An arginine on a loop, with a long side chain for packing and a positive tip for pairing, is the landmark of the site we are examining. It belongs to a DUF433 domain-containing protein from Alphaproteobacteria, and our binder is an antibody Fv. Every structure here is predicted, and every mutation's effect is inferred from computation, not measured.

The target sequence: MLLLKRIVATPGVLGGKPRVDGTRVGVSHILAALAAGDTADEIVEALPWLSHDDIKAALLYGAYSAERPPVQAAE

The starting heavy and light chains: VH: QVQLVQSGAEVKKTGSSVKVSCKASGYRRGNYVMHWVRQAPGQALEWMGHFVRKDGSAKYNDKFKGRVTLTVDRSMSTAYMELSSLRSEDTAMYYCKTLRDDDDYWGQGTMVTVSS VL: DIVMTQSPDSLAVSLGERATINCKSSQSLERKNLGLIFLTWYQQKPGQPPKLLIYWASNRQSGVPDRFSGSGSGTDFTLTISSLQAEDVAVYYCQNERGGTVTFGQGTKVEIK

Modelled complex:
């Protein structure tokens, strides 16, 4: 899926956190807004340089990140 | 580091058009948003519009709708702002600017003087 | 469009003293669910393009001296220069990006008294 290419992480930019390529907008900003009840349309209206594919990319990034098991102490 | 270098000053007559270029150097591959901002002598900054490389879209300040066209060349290294049907009140310094990641870059400005 | 109104239009401040510039927007610049405030401050020195000082109301751009600070929320914003230096003589602009269009305040000229 080419959508994930829209997400980058660069040392020194947004503390190295994942963001939409070319912007300061982090995946965490987008996911928090969605969790609070914003629609993709409302986010793009607020950040009009973003596209709906950027919103989908943030969601996909979150989904793939959630596939990794958490680091657990010895059980 | 990105550097934005604009074309030279222009003297134009009313009713003609001007096309200002803005070349990005030191630019990495990837998306950018190029804004165009003007400033008449002694006046405030005025946003004209922006072009988004990612999807090729442009958005314009309604004040200029119909007279401003924002484009980039095929290599995506040079942006253009064309203003048609020039009036004397279009006399201003014209800037390109981009925000790339966490960095803010401005061209040096292009003075456009419009006379009758 | 969101109207941005700065005050004062001009300000004379002695070297080493505090300079305070206010900016008021006609609508809230907050997007609480995003956690962002769409207010930017620029500095413009004579004969030069503008330089970014503060983004998202209070975040200092890299390379900007820490005597510059931004504060405020909603519709009321402040740029503070804690100890004015000679090189701070400039016109300062607030800018909004909420709603997809960009508008600037009319500018505040800062001079040495």

Numbering is sequential along each chain. At each step we mutate the parent, meaning the best design so far.

Light Leu36, in CDR-L1, rests against target His29. Does Leu36Pro compromise predicted binding? Yes, severely. The proline variant has no reliable pose, so we cannot read its contacts. Proline restricts the backbone and lacks an amide hydrogen, so it may distort the loop as well as remove leucine's packing.

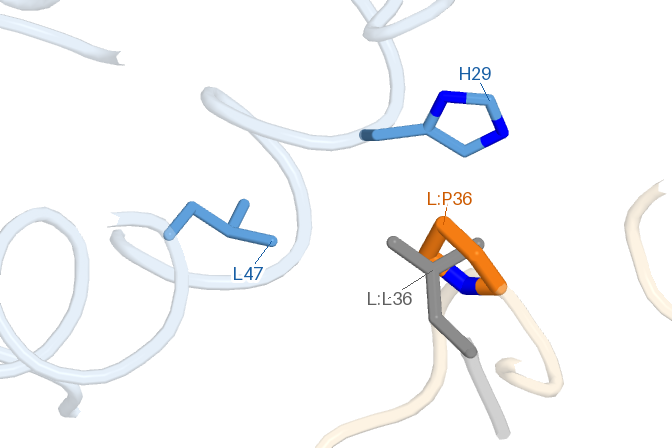
Light Leu36Pro near target His29 and Leu47, with the old side chain gray, the new one orange and target residues blue. Here and below, any dashes link polar atoms that lie close in one sampled model; the discussion ignores those that don't recur across predictions.

Light Phe38, in the same loop, packs against target Leu47. What should we expect of Phe38Gln? Binding is likely impaired. Glutamine only grazes target Ala46 and Leu47, and although light Trp56 gains target Leu14, heavy Asp102 loses its salt bridge to target Arg24, our landmark. A flexible, polar amide is probably a poor substitute for a broad ring against a leucine.

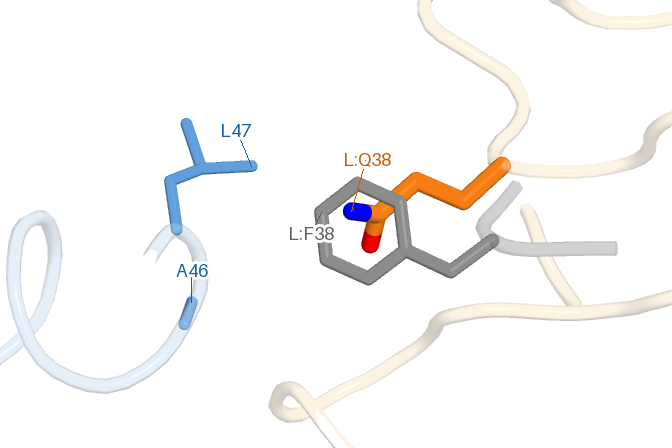
Light Phe38Gln with target Ala46 and Leu47.

Light Gly35, also in CDR-L1, has no steady hold on the target. What happens to binding with Gly35Arg? It likely goes up, and this variant becomes the parent. The arginine packs against target Ala32, on a helix. Since alanine has no charge, the benefit plausibly comes from a long side chain covering surface that glycine leaves bare.

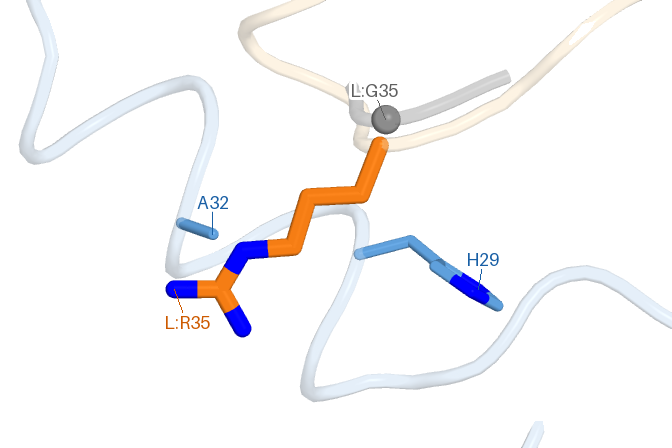
Light Gly35Arg with target His29 and Ala32.

Heavy Arg28, in CDR-H1, makes no lasting target contact in this parent. How does Arg28Gln stack up? Roughly level in the prediction, so arginine stays. Glutamine finds no partner either, which may be why removing the charge matters so little.

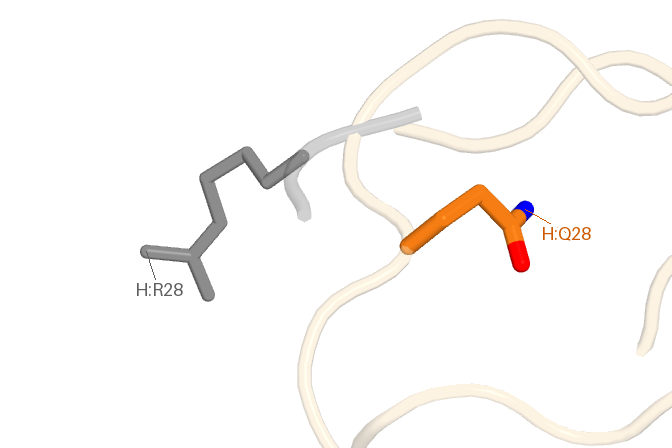
Heavy Arg28Gln, with the old binder laid onto the new pose and no target residue near enough to draw.

Heavy Lys54, in CDR-H2, sits close to target Arg6, positive beside positive. Would Lys54Ile make predicted binding better or worse? Worse, and we keep lysine. Isoleucine packs against target Arg6, while heavy Asn31 and light Arg31 gain hydrogen bonds to the backbone of target Asp21 and Glu42, respectively. These contacts do not explain the decline. Evidently, removing an apparent repulsion guarantees nothing.

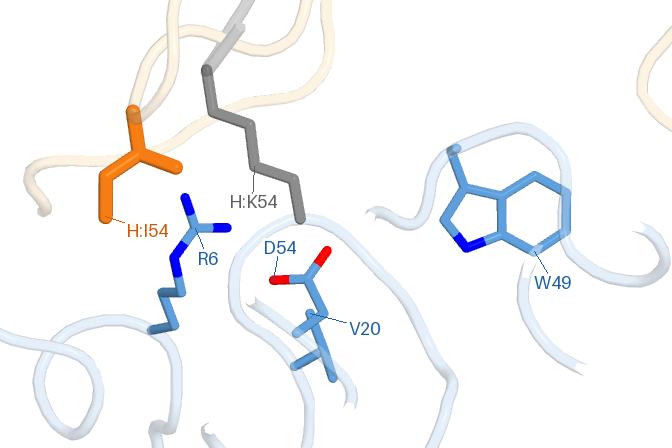
Heavy Lys54Ile with target Arg6, Val20, Trp49 and Asp54.

Back in CDR-L1, light Leu34 nestles against target His29, Ala33 and Leu47. Does Leu34Trp weaken the modelled binding? It does, so leucine remains. Tryptophan spreads across target Ala33, Asp38, Ile43, Ala46 and Leu47 and hydrogen bonds to Asp38, and heavy Lys59 gains a salt bridge with target Glu45. But the neighboring light Asn33 loses its packing and backbone hydrogen bond with target Ala33, along with its own bond to Asp38. The bulky ring seems to make its contacts at its neighbor's expense.

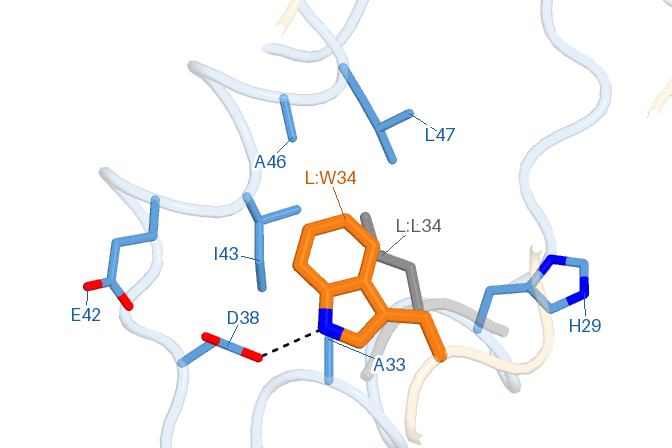
Light Leu34Trp with target His29, Ala33, Asp38, Ile43, Ala46 and Leu47.

Take the same light Leu34, against target His29, Ala33 and Leu47. What do we expect from a smaller ring, Leu34His? Binding is likely impaired relative to the parent. Histidine makes no steady contact. Light Lys32 picks up the backbone of target Gly37 and a salt bridge with Glu42, but light Asn33 again loses its hydrogen bonds to target Ala33 and Asp38, and also slips off Ala36. Both rings disturb the same neighbor, suggesting that leucine's nonpolar shape helps seat the loop.

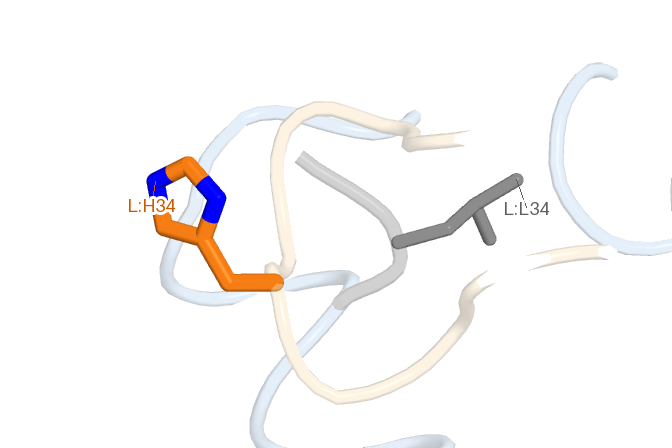
Light Leu34His, with the old binder laid onto the new pose and no target residue within drawing range.

Heavy Asp101, in CDR-H3, forms a salt bridge with target Arg19 while lying near the like-charged Asp21. What happens to binding with Asp101Glu? It likely stays put, and the parent stands. Glutamate packs along target Val13, Arg19, Gly22 and Thr23, and its backbone hydrogen bonds to Arg24. However, the salt bridge is gone, heavy Leu99 leaves target Arg24, and heavy Asp102 leaves target Val13. The longer acid appears to exchange contacts without a net gain.

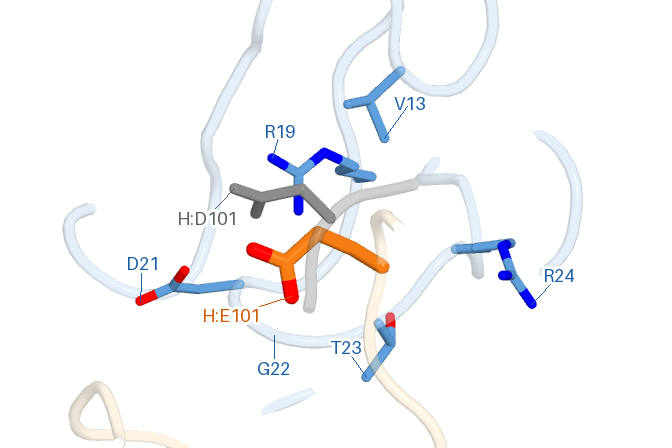
Heavy Asp101Glu with target Val13, Arg19, Asp21, Gly22, Thr23 and Arg24.

Heavy Val52, in CDR-H2, has no consistent contact with the target. How does Val52Leu compare with the parent? It is predicted to come out ahead, and we carry it forward. Leucine packs against target Pro48 and Trp49, whose rings offer nonpolar surface on a loop. One extra carbon probably supplies the reach that valine lacks, while keeping suitable chemistry.

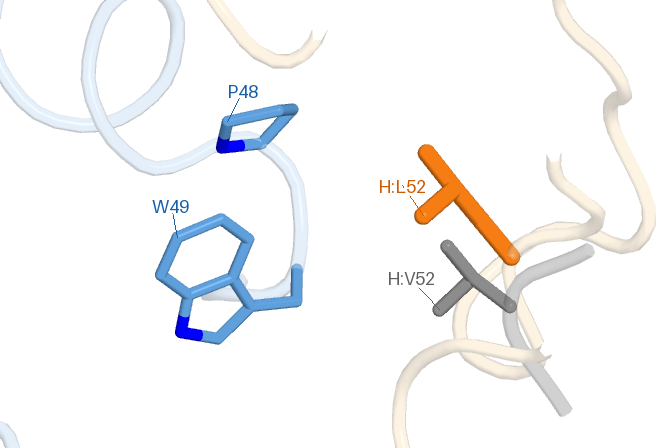
Heavy Val52Leu with target Pro48 and Trp49, the old binder laid onto the new pose.

Light Arg31, in CDR-L1, leans on target Ala46. Would Arg31Asn be better or worse for binding? Better, by the prediction, so it joins the parent. Yet asparagine only brushes target Ala46, and light Arg35 loses a hydrogen bond to the backbone of target Ser28. The contacts leave this gain unexplained. Perhaps a small, neutral residue sits more comfortably in a loop rich in positive charge, but that is conjecture.

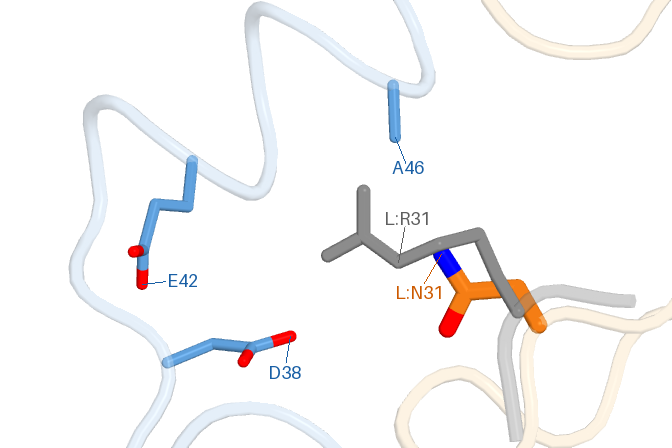
Light Arg31Asn with target Asp38, Glu42 and Ala46.

Heavy Arg100, in CDR-H3, lies against target Gly22. Does Arg100Lys compromise binding? No, predicted binding is intact, though no better, so we retain arginine. Lysine scarcely reaches target Gly22. Heavy Asp101 gains a backbone hydrogen bond with target Arg24 but stops packing on Gly22, and heavy Leu99 comes away from Arg24. The loop seems able to accommodate either long, positive side chain.

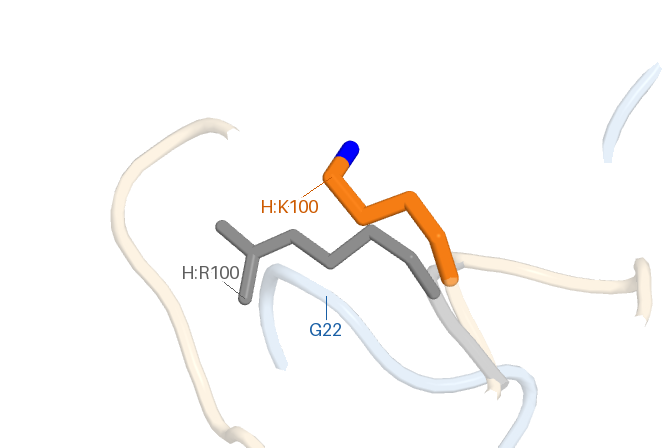
Heavy Arg100Lys with target Gly22.

Next door, heavy Leu99 packs against target Arg24. What outcome should we expect from Leu99Glu? Binding is likely comparable, and leucine stays. Glutamate forms a salt bridge with target Arg24, as does heavy Asp104, and the backbones of heavy Asp101 and Asp103 hydrogen bond to it too. Meanwhile, heavy Asp101 loses its packing on target Arg19. Charged groups must shed water to pair up, which may be why the new bonds do no better than nonpolar packing.

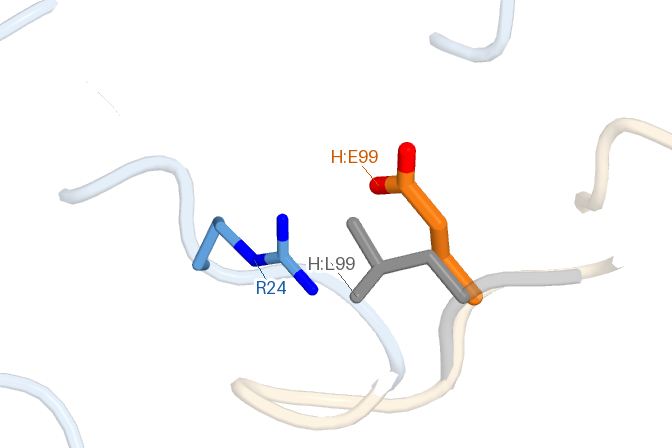
Heavy Leu99Glu with target Arg24.

Light Arg98, in CDR-L3, makes no stable contact with the target. What happens to binding with Arg98Tyr? It likely holds steady, leaving the parent unchanged. Tyrosine also fails to engage, presumably because this position lies outside the interface.

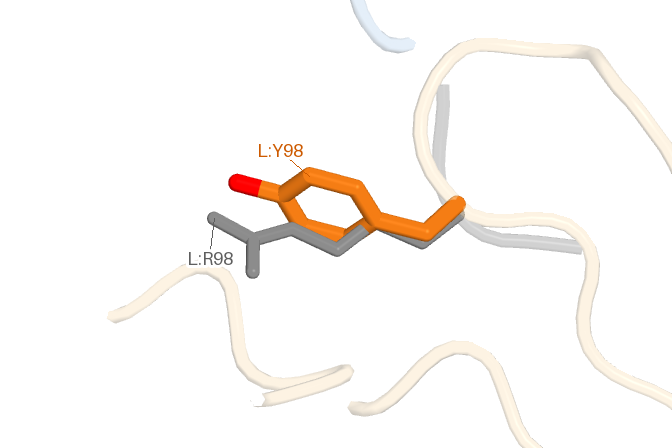
Light Arg98Tyr, with no target residue close enough to draw.

Heavy Asp103, in CDR-H3, has no steady target partner. How does Asp103Asn measure up? About even in the prediction, and we keep aspartate. Asparagine makes only glancing contact with target Arg24. The negative charge has no lasting salt bridge to give up, so neutralizing it probably costs little.

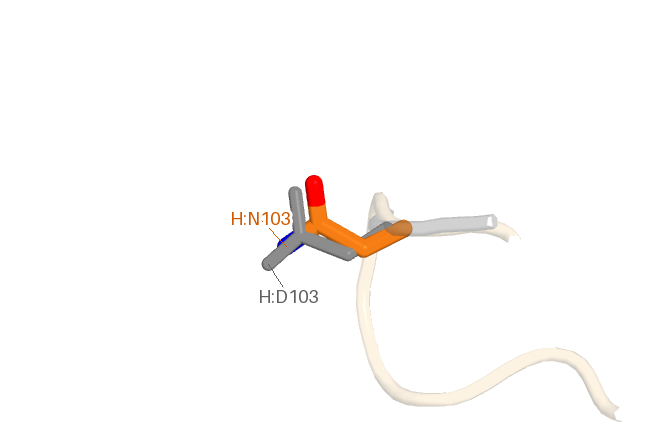
Heavy Asp103Asn, with no target residue within drawing range.

Heavy Gly30, in CDR-H1, does not reliably touch the target. Would Gly30Glu help or hurt predicted binding? Neither, so glycine remains. Glutamate makes a salt bridge with target Arg6. In CDR-H3, heavy Asp101 gains a backbone bond with target Arg24 but loses packing on Gly22, and heavy Leu99 leaves Arg24. A salt bridge at the rim, probably exposed to water, may simply be worth little.

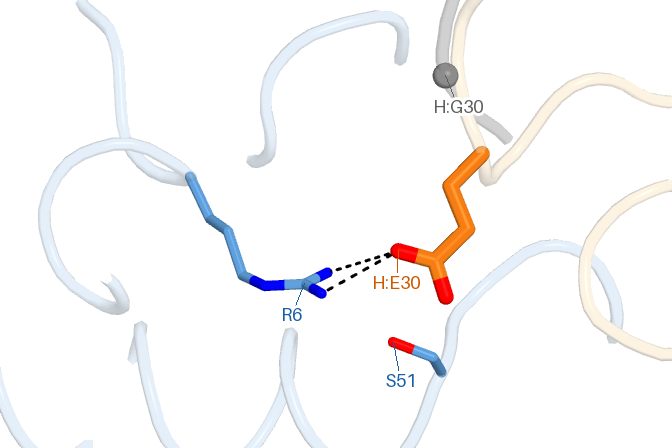
Heavy Gly30Glu with target Arg6 and Ser51.

Return to light Phe38 and its packing against target Leu47. Does Phe38Val, which keeps the position nonpolar, compromise binding? Yes, the predicted loss is large, and phenylalanine stays. Valine makes no steady contact with the target. Taken together with glutamine, this suggests that the position needs both reach and a broad nonpolar face. Being hydrophobic is not enough.

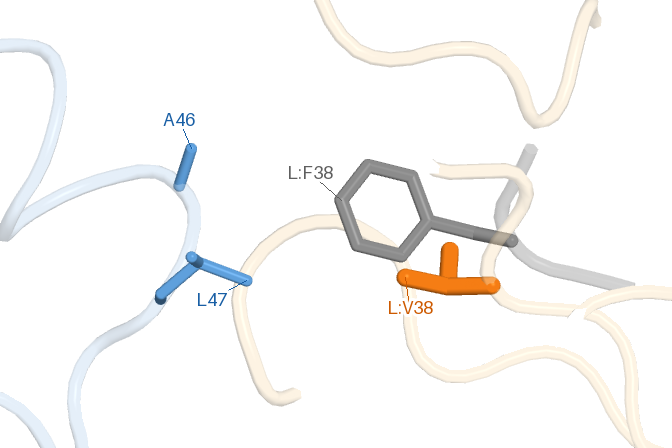
Light Phe38Val with target Ala46 and Leu47.

Heavy Leu52 now covers target Pro48 and Trp49. What should we expect of Leu52Arg? Binding is likely impaired, so we keep leucine. Arginine holds on to target Pro48 but not Trp49, while heavy Leu99 and Asp101 lose their packing on target Arg24 and Arg19, respectively. If valine is too short, arginine seems to have ample length but too polar a tip for this patch.

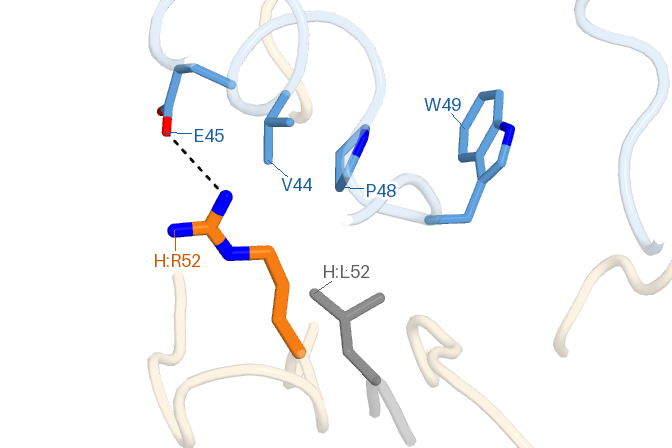
Heavy Leu52Arg with target Val44, Glu45, Pro48 and Trp49.

The best design overall therefore carries light Gly35Arg, heavy Val52Leu and light Arg31Asn. Its predicted binding is far better than that of the starting antibody, and its interface is modelled with confidence.

Its sequences are: VH: QVQLVQSGAEVKKTGSSVKVSCKASGYRRGNYVMHWVRQAPGQALEWMGHFLRKDGSAKYNDKFKGRVTLTVDRSMSTAYMELSSLRSEDTAMYYCKTLRDDDDYWGQGTMVTVSS VL: DIVMTQSPDSLAVSLGERATINCKSSQSLENKNLRLIFLTWYQQKPGQPPKLLIYWASNRQSGVPDRFSGSGSGTDFTLTISSLQAEDVAVYYCQNERGGTVTFGQGTKVEIK

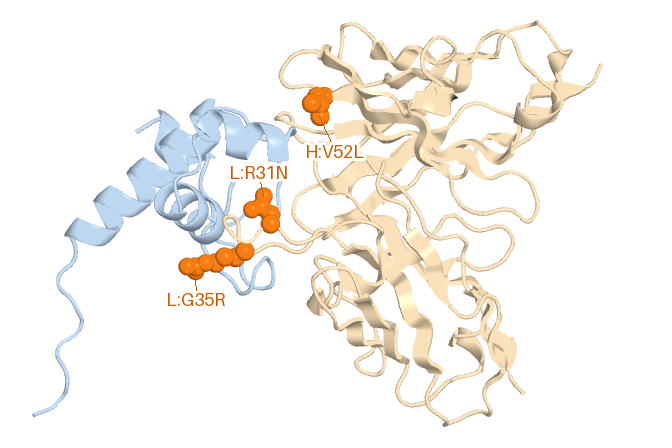
The whole final complex, with the target pale blue, the binder pale orange and side chains that differ from the start as orange spheres.

So what does this target want from a binder? Along its helices, the predictions favor a well-seated CDR-L1: light Leu34 against target Ala33 and Leu47, a large aromatic at light 38 against Leu47, light Leu36 against His29, and a long side chain such as arginine at light 35 over Ala32. Light Asn33 hydrogen bonds to target Ala33 and Asp38, and light 31 does better with asparagine than arginine.

At target Pro48 and Trp49, they favor a nonpolar residue of leucine's reach at heavy 52. Lysine is preferred to isoleucine at heavy 54, and in the final model it hydrogen bonds to the backbone of target Pro48 and Leu50.

Target Arg24 is held by heavy Leu99 and the backbone of heavy Asp102, together with light Tyr55, Trp56 and Gln61. Nearby, heavy Asp101 pairs with target Arg19, and heavy Arg28 ends up paired with target Asp21. CDR-H3 tolerates each substitution tried, but none improves predicted binding.

The predictions argue against proline at light 36, tryptophan or histidine at light 34, a short or polar residue at light 38, and arginine at heavy 52. Above all, they favor snug packing that leaves neighboring contacts in place over simply adding salt bridges.